# Editing a minibinder against an amino acid dehydrogenase domain

The target is a glutamate/phenylalanine/leucine/valine/L-tryptophan dehydrogenase dimerisation domain-containing protein from Alphaproteobacteria: MVPNTMLDQARARLHEASGHLDITADVLEKLKSPRETTQASLVIRMDDGSIKSYPAWRCRYDDTRGPTKGGIRFHQEVTIDEVETLAFLMTMKCAAINLPFGGAKGGAWVDIHNLSTTKLERLARRYVQSFAKVIGLNRDITARELRPETVLMGVAAYAATEREVNMGEMA

The starting binder, an 82-residue minibinder, is the current lead until a variant surpasses it: MTHKERIEEMFDLAEALLSPDFGNGGITFEQARKMFKQFAKDMKEGKLTENEKRLFLSLYDLAVELNPDVEEKFNDILEKYI

The site is mostly helical. Binder helix 1 lies against target Leu14, Leu86, Met92, Lys93 and Ile97, while helix 3 follows the target from Met6 to Leu21. A binder loop approaches target Arg73 and Glu77. All structures and binding changes here are computed, not measured.

## Helix 1 and its neighbours

Round 1 changes lysine 4 to glutamate, aspartate 12 to leucine, glycine 26 to aspartate and asparagine 51 to histidine. Predicted affinity is severely compromised. In the lead, Lys4 rests on target Ile97, Asp12 forms a salt bridge with target Lys93, and Asn51 meets target His20. The variant cannot be placed reliably, leaving the cause open.

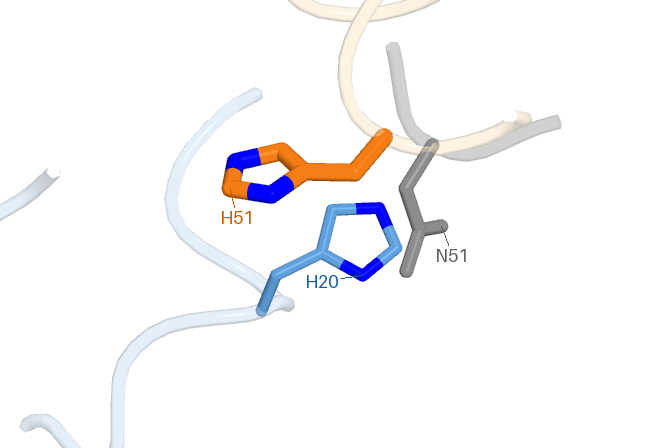
Asparagine 51 to histidine beside target His20, with the old side chain gray, the new one orange and target residues blue. The close-ups each come from a single predicted structure, whose polar contacts are dashed; the discussion ignores those that don't recur across predictions.

In round 2, glutamate 15 to threonine and serine 19 to arginine produce looser predicted binding than the current lead. Thr15 gives up the salt bridge to target Lys105 and only grazes target Leu86. Arg19 pairs with target Glu164 but brings positive charge close to target Arg73, which may offset that gain.

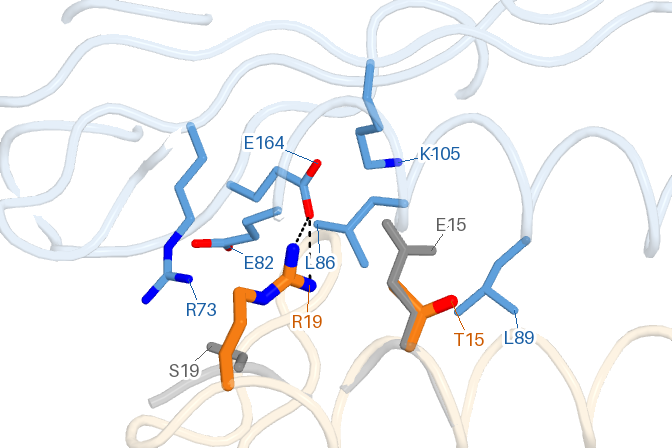
Serine 19 to arginine and glutamate 15 to threonine, near target Arg73, Lys105 and Glu164.

Bearing phenylalanine 11 to isoleucine, proline 20 to arginine, asparagine 51 to leucine and leucine 55 to phenylalanine, the round 3 binder is predicted to bind far less strongly. No dependable pose emerges. The lead's Phe11 nestles among target Leu14, Met92 and Lys93, a space that branched isoleucine may fill poorly, though any of the edits could contribute.

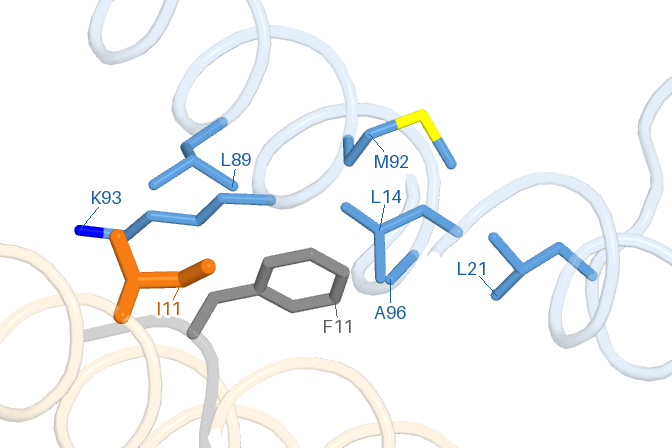
Phenylalanine 11 to isoleucine among target Leu14, Met92 and Lys93.

In round 4, after aspartate 12 to alanine and leucine 66 to methionine, modelled binding deteriorates. Met66 keeps leucine's contacts with target Met6 and Gln9, whereas uncharged Ala12 cannot pair with target Lys93. The missing salt bridge is the likelier cause.

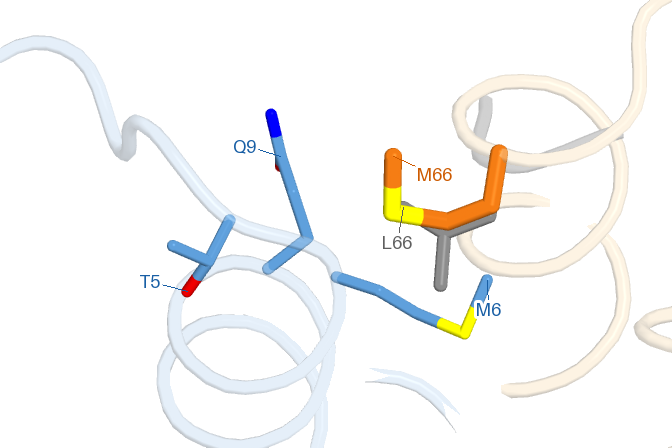
Leucine 66 to methionine beside target Met6 and Gln9.

Round 5 combines isoleucine 7 to alanine, leucine 18 to threonine, aspartate 21 to serine and asparagine 51 to glutamine. Predicted affinity falls sharply. Ser21 sheds a charge near target Glu162 and hydrogen bonds to target Arg73, but short Ala7 scarcely reaches target Ile97. Lost hydrophobic packing may outweigh the polar gain.

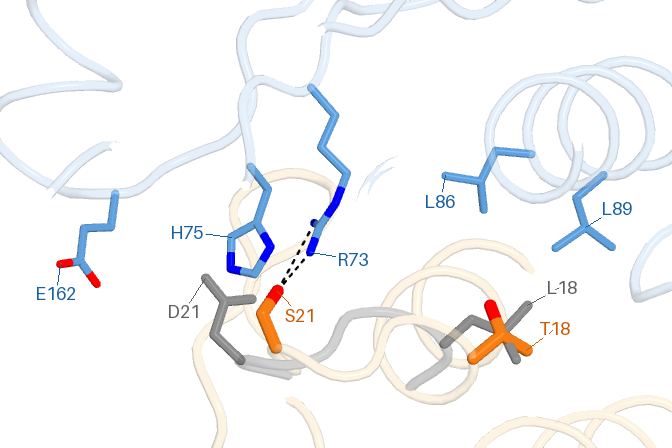
Aspartate 21 to serine and leucine 18 to threonine, near target Arg73, His75 and Leu86.

In round 6, glutamate 8 to aspartate, phenylalanine 11 to asparagine, aspartate 12 to asparagine and aspartate 21 to glutamate give much looser computed binding. The pose becomes uncertain. These edits shorten a side chain lying on target Ile97, replace the aromatic ring with a polar group and remove the charge facing target Lys93.

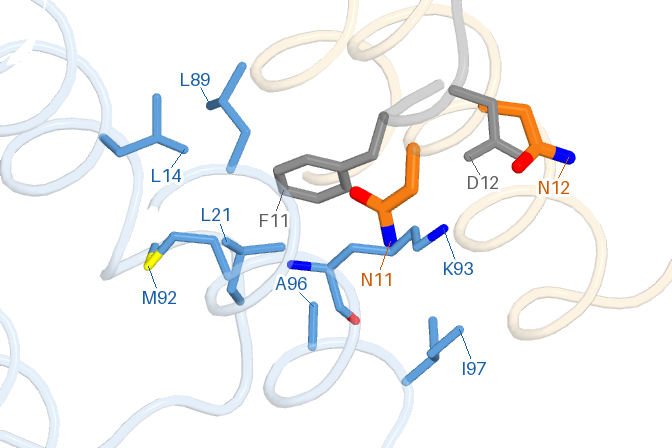
Phenylalanine 11 and aspartate 12 to asparagine, overlaid on the earlier pose near target Met92 and Lys93.

With glutamate 8 to aspartate, phenylalanine 11 to valine, asparagine 24 to glutamate and leucine 55 to methionine, the round 7 binder is expected to bind far more weakly. Its placement is unresolved. Valine offers less surface than phenylalanine, and the lead's Asn24 hydrogen bond to target Arg73 and Leu55 contact with target Leu21 are also at stake.

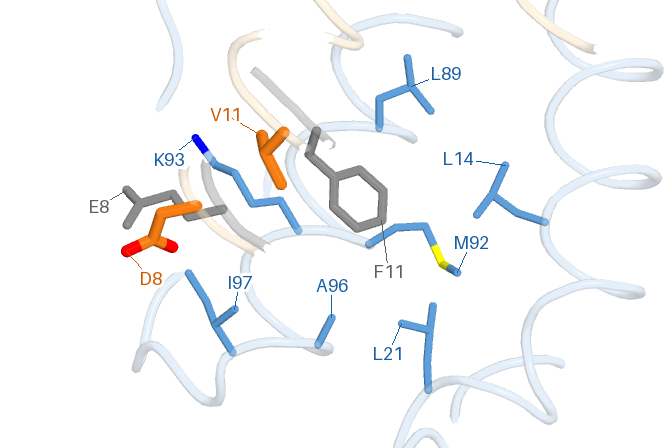
Phenylalanine 11 to valine and glutamate 8 to aspartate, overlaid on the earlier pose near target Met92 and Ile97.

After lysine 4 to arginine and leucine 18 to lysine in round 8, predicted binding declines. Arg4 still rests on target Ile97. Lys18 trades light contact with target Leu86 and Leu89 for contact with target Met6 and a salt bridge to target Glu82, while binder Leu66 loses target Gln9. A new charge pair evidently guarantees nothing.

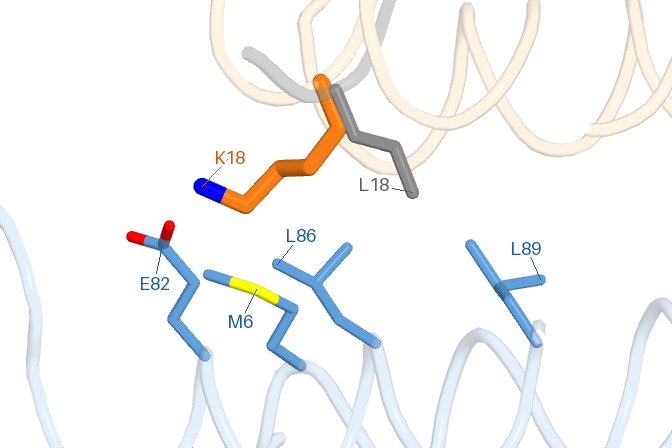
Leucine 18 to lysine among target Met6, Glu82, Leu86 and Leu89.

## The loop and the flanking helices

Round 9 changes proline 20 to leucine and arginine 54 to alanine, leaving predicted affinity essentially unaltered. The binder shifts: Leu20 loses proline's contact with target Glu77, and Asp21 gains a salt bridge to target Arg73. Ala54 still meets target His20, suggesting that arginine's length is dispensable.

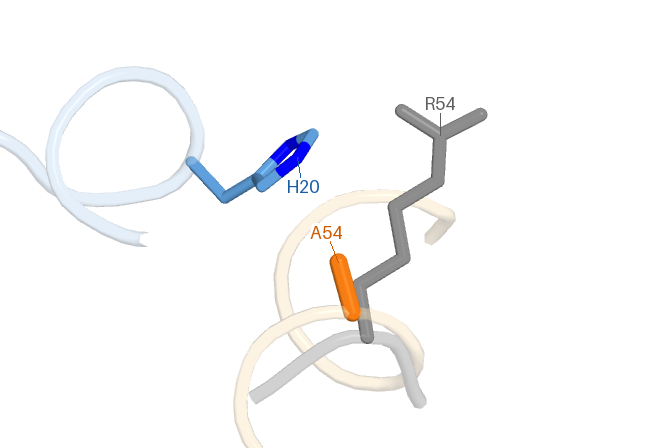
Arginine 54 to alanine beside target His20.

In round 10, phenylalanine 11 to leucine and aspartate 12 to glutamate produce far looser modelled binding than the current lead. Both preserve chemical character, yet no trustworthy pose remains. Shape and reach probably matter around target Met92 and Lys93.

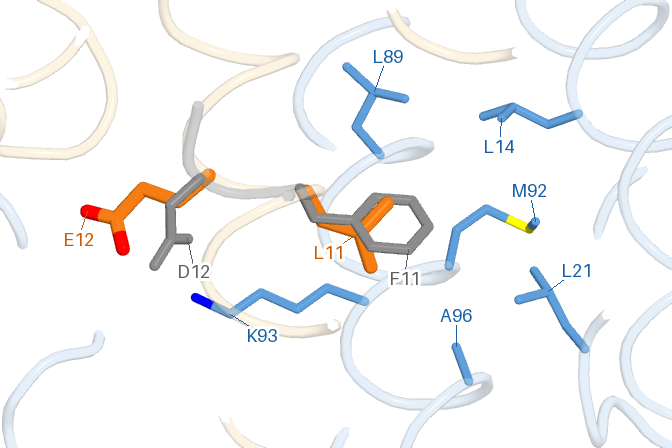
Phenylalanine 11 to leucine and aspartate 12 to glutamate, near target Leu14, Met92 and Lys93.

Carrying glycine 23 to aspartate and arginine 54 to threonine, the round 11 binder has about the same predicted strength. Position 23 swaps a glancing contact with target Arg73 for one with target Glu162, and Thr54 stays against target His20. Both positions appear tolerant of these substitutions.

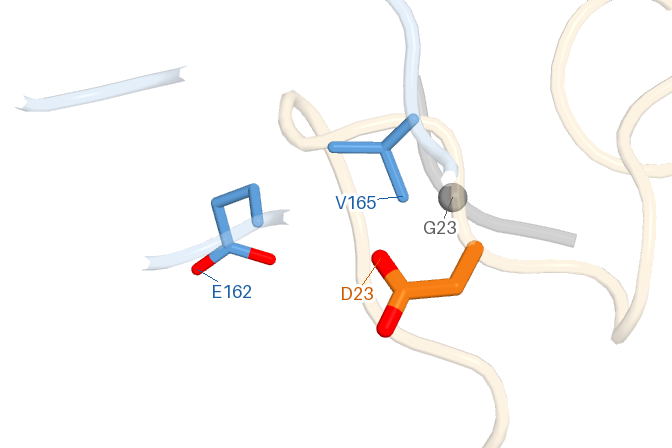
Glycine 23 to aspartate near target Glu162 and Val165.

In round 12, after phenylalanine 11 to tyrosine and aspartate 61 to tyrosine, computed binding deteriorates greatly. The model finds no convincing placement. Tyr11 adds a hydroxyl in largely nonpolar surroundings, while Tyr61 replaces an acid beside target Arg13 with a bulky ring. Either could be responsible.

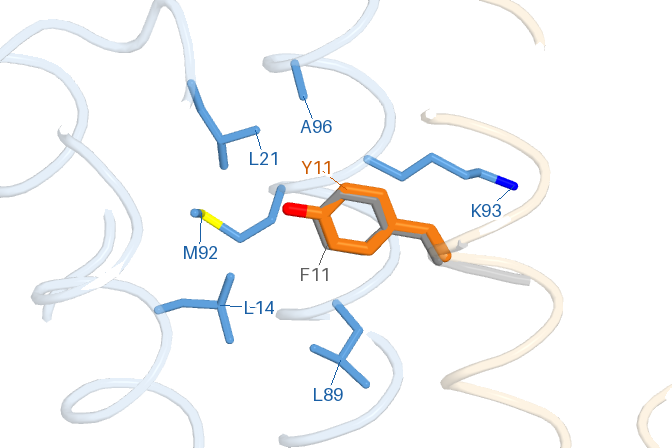
Phenylalanine 11 to tyrosine, overlaid on the earlier pose among target Leu14, Met92 and Lys93.

Round 13 pairs phenylalanine 11 to asparagine with leucine 62 to methionine, and predicted affinity is heavily compromised. The lead's Leu62 sits against target Gln9, Ala10 and Arg13, so both helices have a hydrophobic contact altered. As with every earlier replacement of Phe11, the pose is unreliable.

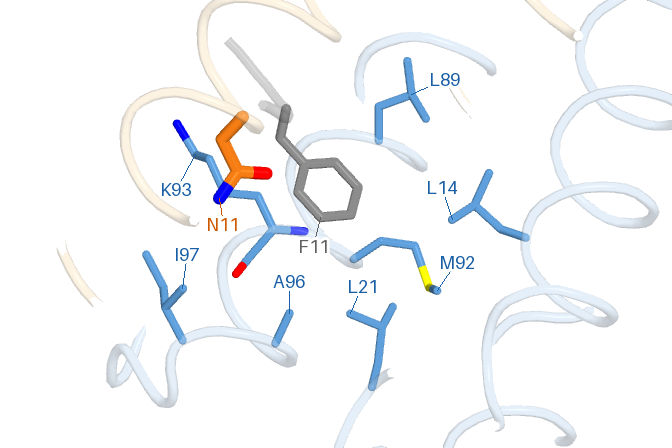
Phenylalanine 11 to asparagine, overlaid on the earlier pose among target Leu14, Met92 and Lys93.

In round 14, threonine 28 to serine and serine 58 to alanine yield predicted binding equivalent to the current lead's. Ser28 loses a faint contact with target Arg163, and Ala58, like serine, brushes target Arg13 and Ala17. Binder Asp21 again pairs with target Arg73 without a net benefit.

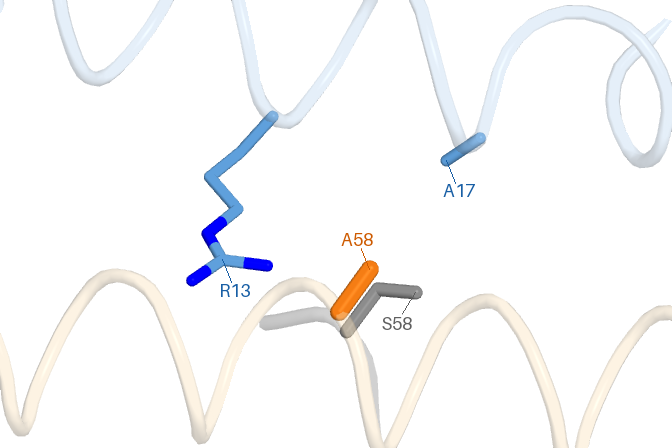
Serine 58 to alanine beside target Arg13 and Ala17.

## Around target His20, Arg13 and Arg73

Bearing asparagine 51 to alanine and arginine 54 to alanine, the round 15 binder is predicted to bind more strongly. It becomes the current lead, carrying both edits forward. Old and new side chains alike touch target His20, so the contacts do not explain the gain. Alanine favors helices and may allow a closer fit, although Ala54 brought no gain alongside Leu20 in round 9.

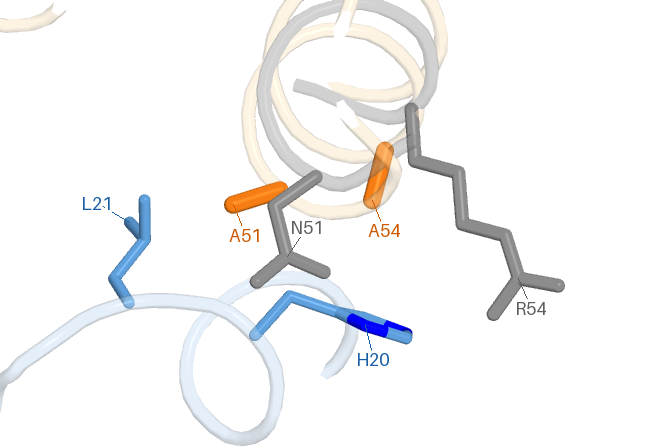
Asparagine 51 and arginine 54 to alanine, beside target His20 and Leu21.

After alanine 54 to glutamate and leucine 62 to methionine in round 16, predicted binding weakens, and neither edit is kept. Glu54 still touches target His20. Met62 leaves target Gln9 and reaches target Leu14 and Leu89, while binder Phe11 loses Leu14. The longer methionine may crowd the aromatic ring.

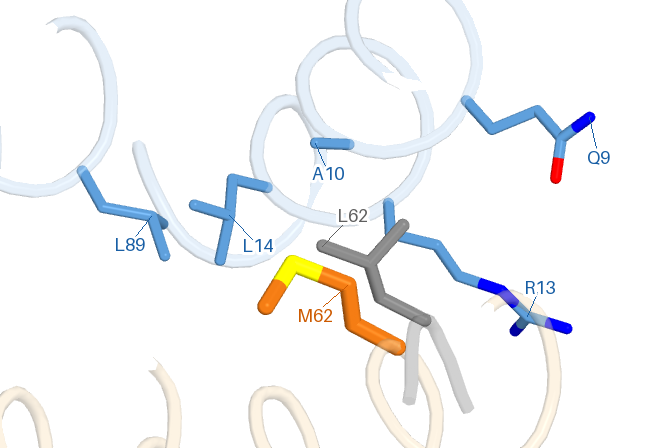
Leucine 62 to methionine among target Gln9, Arg13, Leu14 and Leu89.

Round 17 changes serine 19 to phenylalanine, phenylalanine 22 to arginine, serine 58 to alanine and aspartate 61 to glutamine. Predicted affinity improves greatly, and all four edits enter the current lead. Phe19 exchanges serine's hydrogen bond to target Arg73 for packing against target Met6, Glu82 and Leu86. Where Phe22 had no lasting contact, Arg22 lies along target His75 and forms salt bridges with target Glu77 and Glu82, despite the like charge of nearby target Arg73.

Binder Glu15 also gains a salt bridge to target Arg73. Ala58 and Gln61 stay against target Arg13, though the salt bridge that Asp61 made in the previous lead is gone. The loop edits plausibly drive the gain, but neither is tested alone.

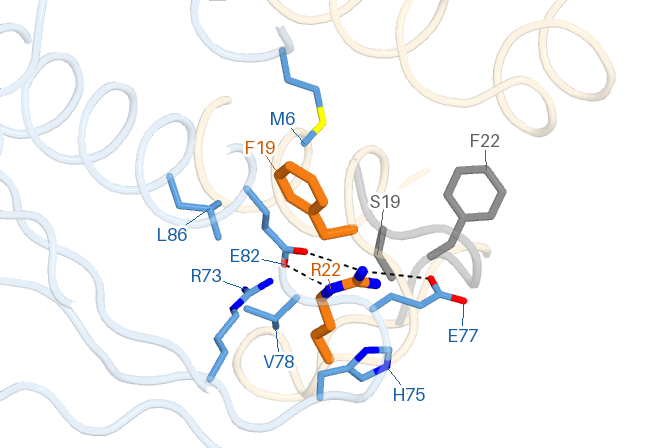
Phenylalanine 22 to arginine and serine 19 to phenylalanine, with the old binder overlaid on the new pose near target Glu77, Glu82 and Leu86.

## What this target wants

The best design, predicted to bind far better than the start, combines the edits of rounds 15 and 17: MTHKERIEEMFDLAEALLFPDRGNGGITFEQARKMFKQFAKDMKEGKLTEAEKALFLALYQLAVELNPDVEEKFNDILEKYI

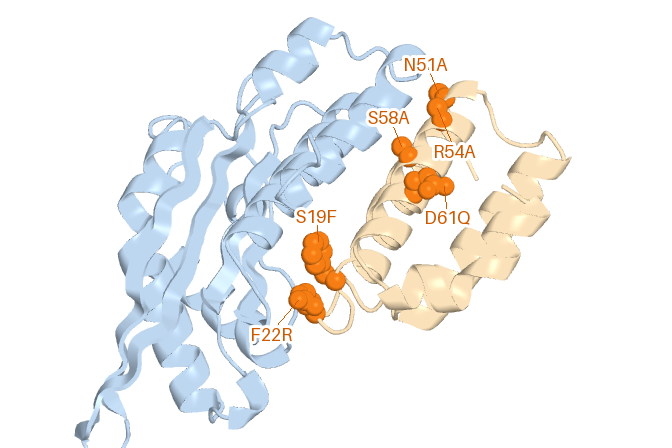
The final complex, with the target pale blue, the binder pale orange and the changed side chains as orange spheres.

On binder helix 1, the predictions favor phenylalanine at 11, against target Leu14, Leu89, Met92 and Lys93. Every variant replacing it fares far worse, though each carries other edits. They also favor a sizeable hydrophobic residue at 7 for target Ile97, aspartate at 12 for target Lys93, and glutamate at 15 for target Arg73 and Lys105.

In the loop, they favor an aromatic residue at 19 for target Met6 and Leu86, and a long positive side chain at 22 for target Glu77 and Glu82. On helix 3, they favor alanines at 51 and 54 facing target His20, with leucine retained at 62.

The predictions argue against shrinking or reshaping the hydrophobic contacts of helix 1, removing its salt bridges, or counting on an added charge pair alone to strengthen binding.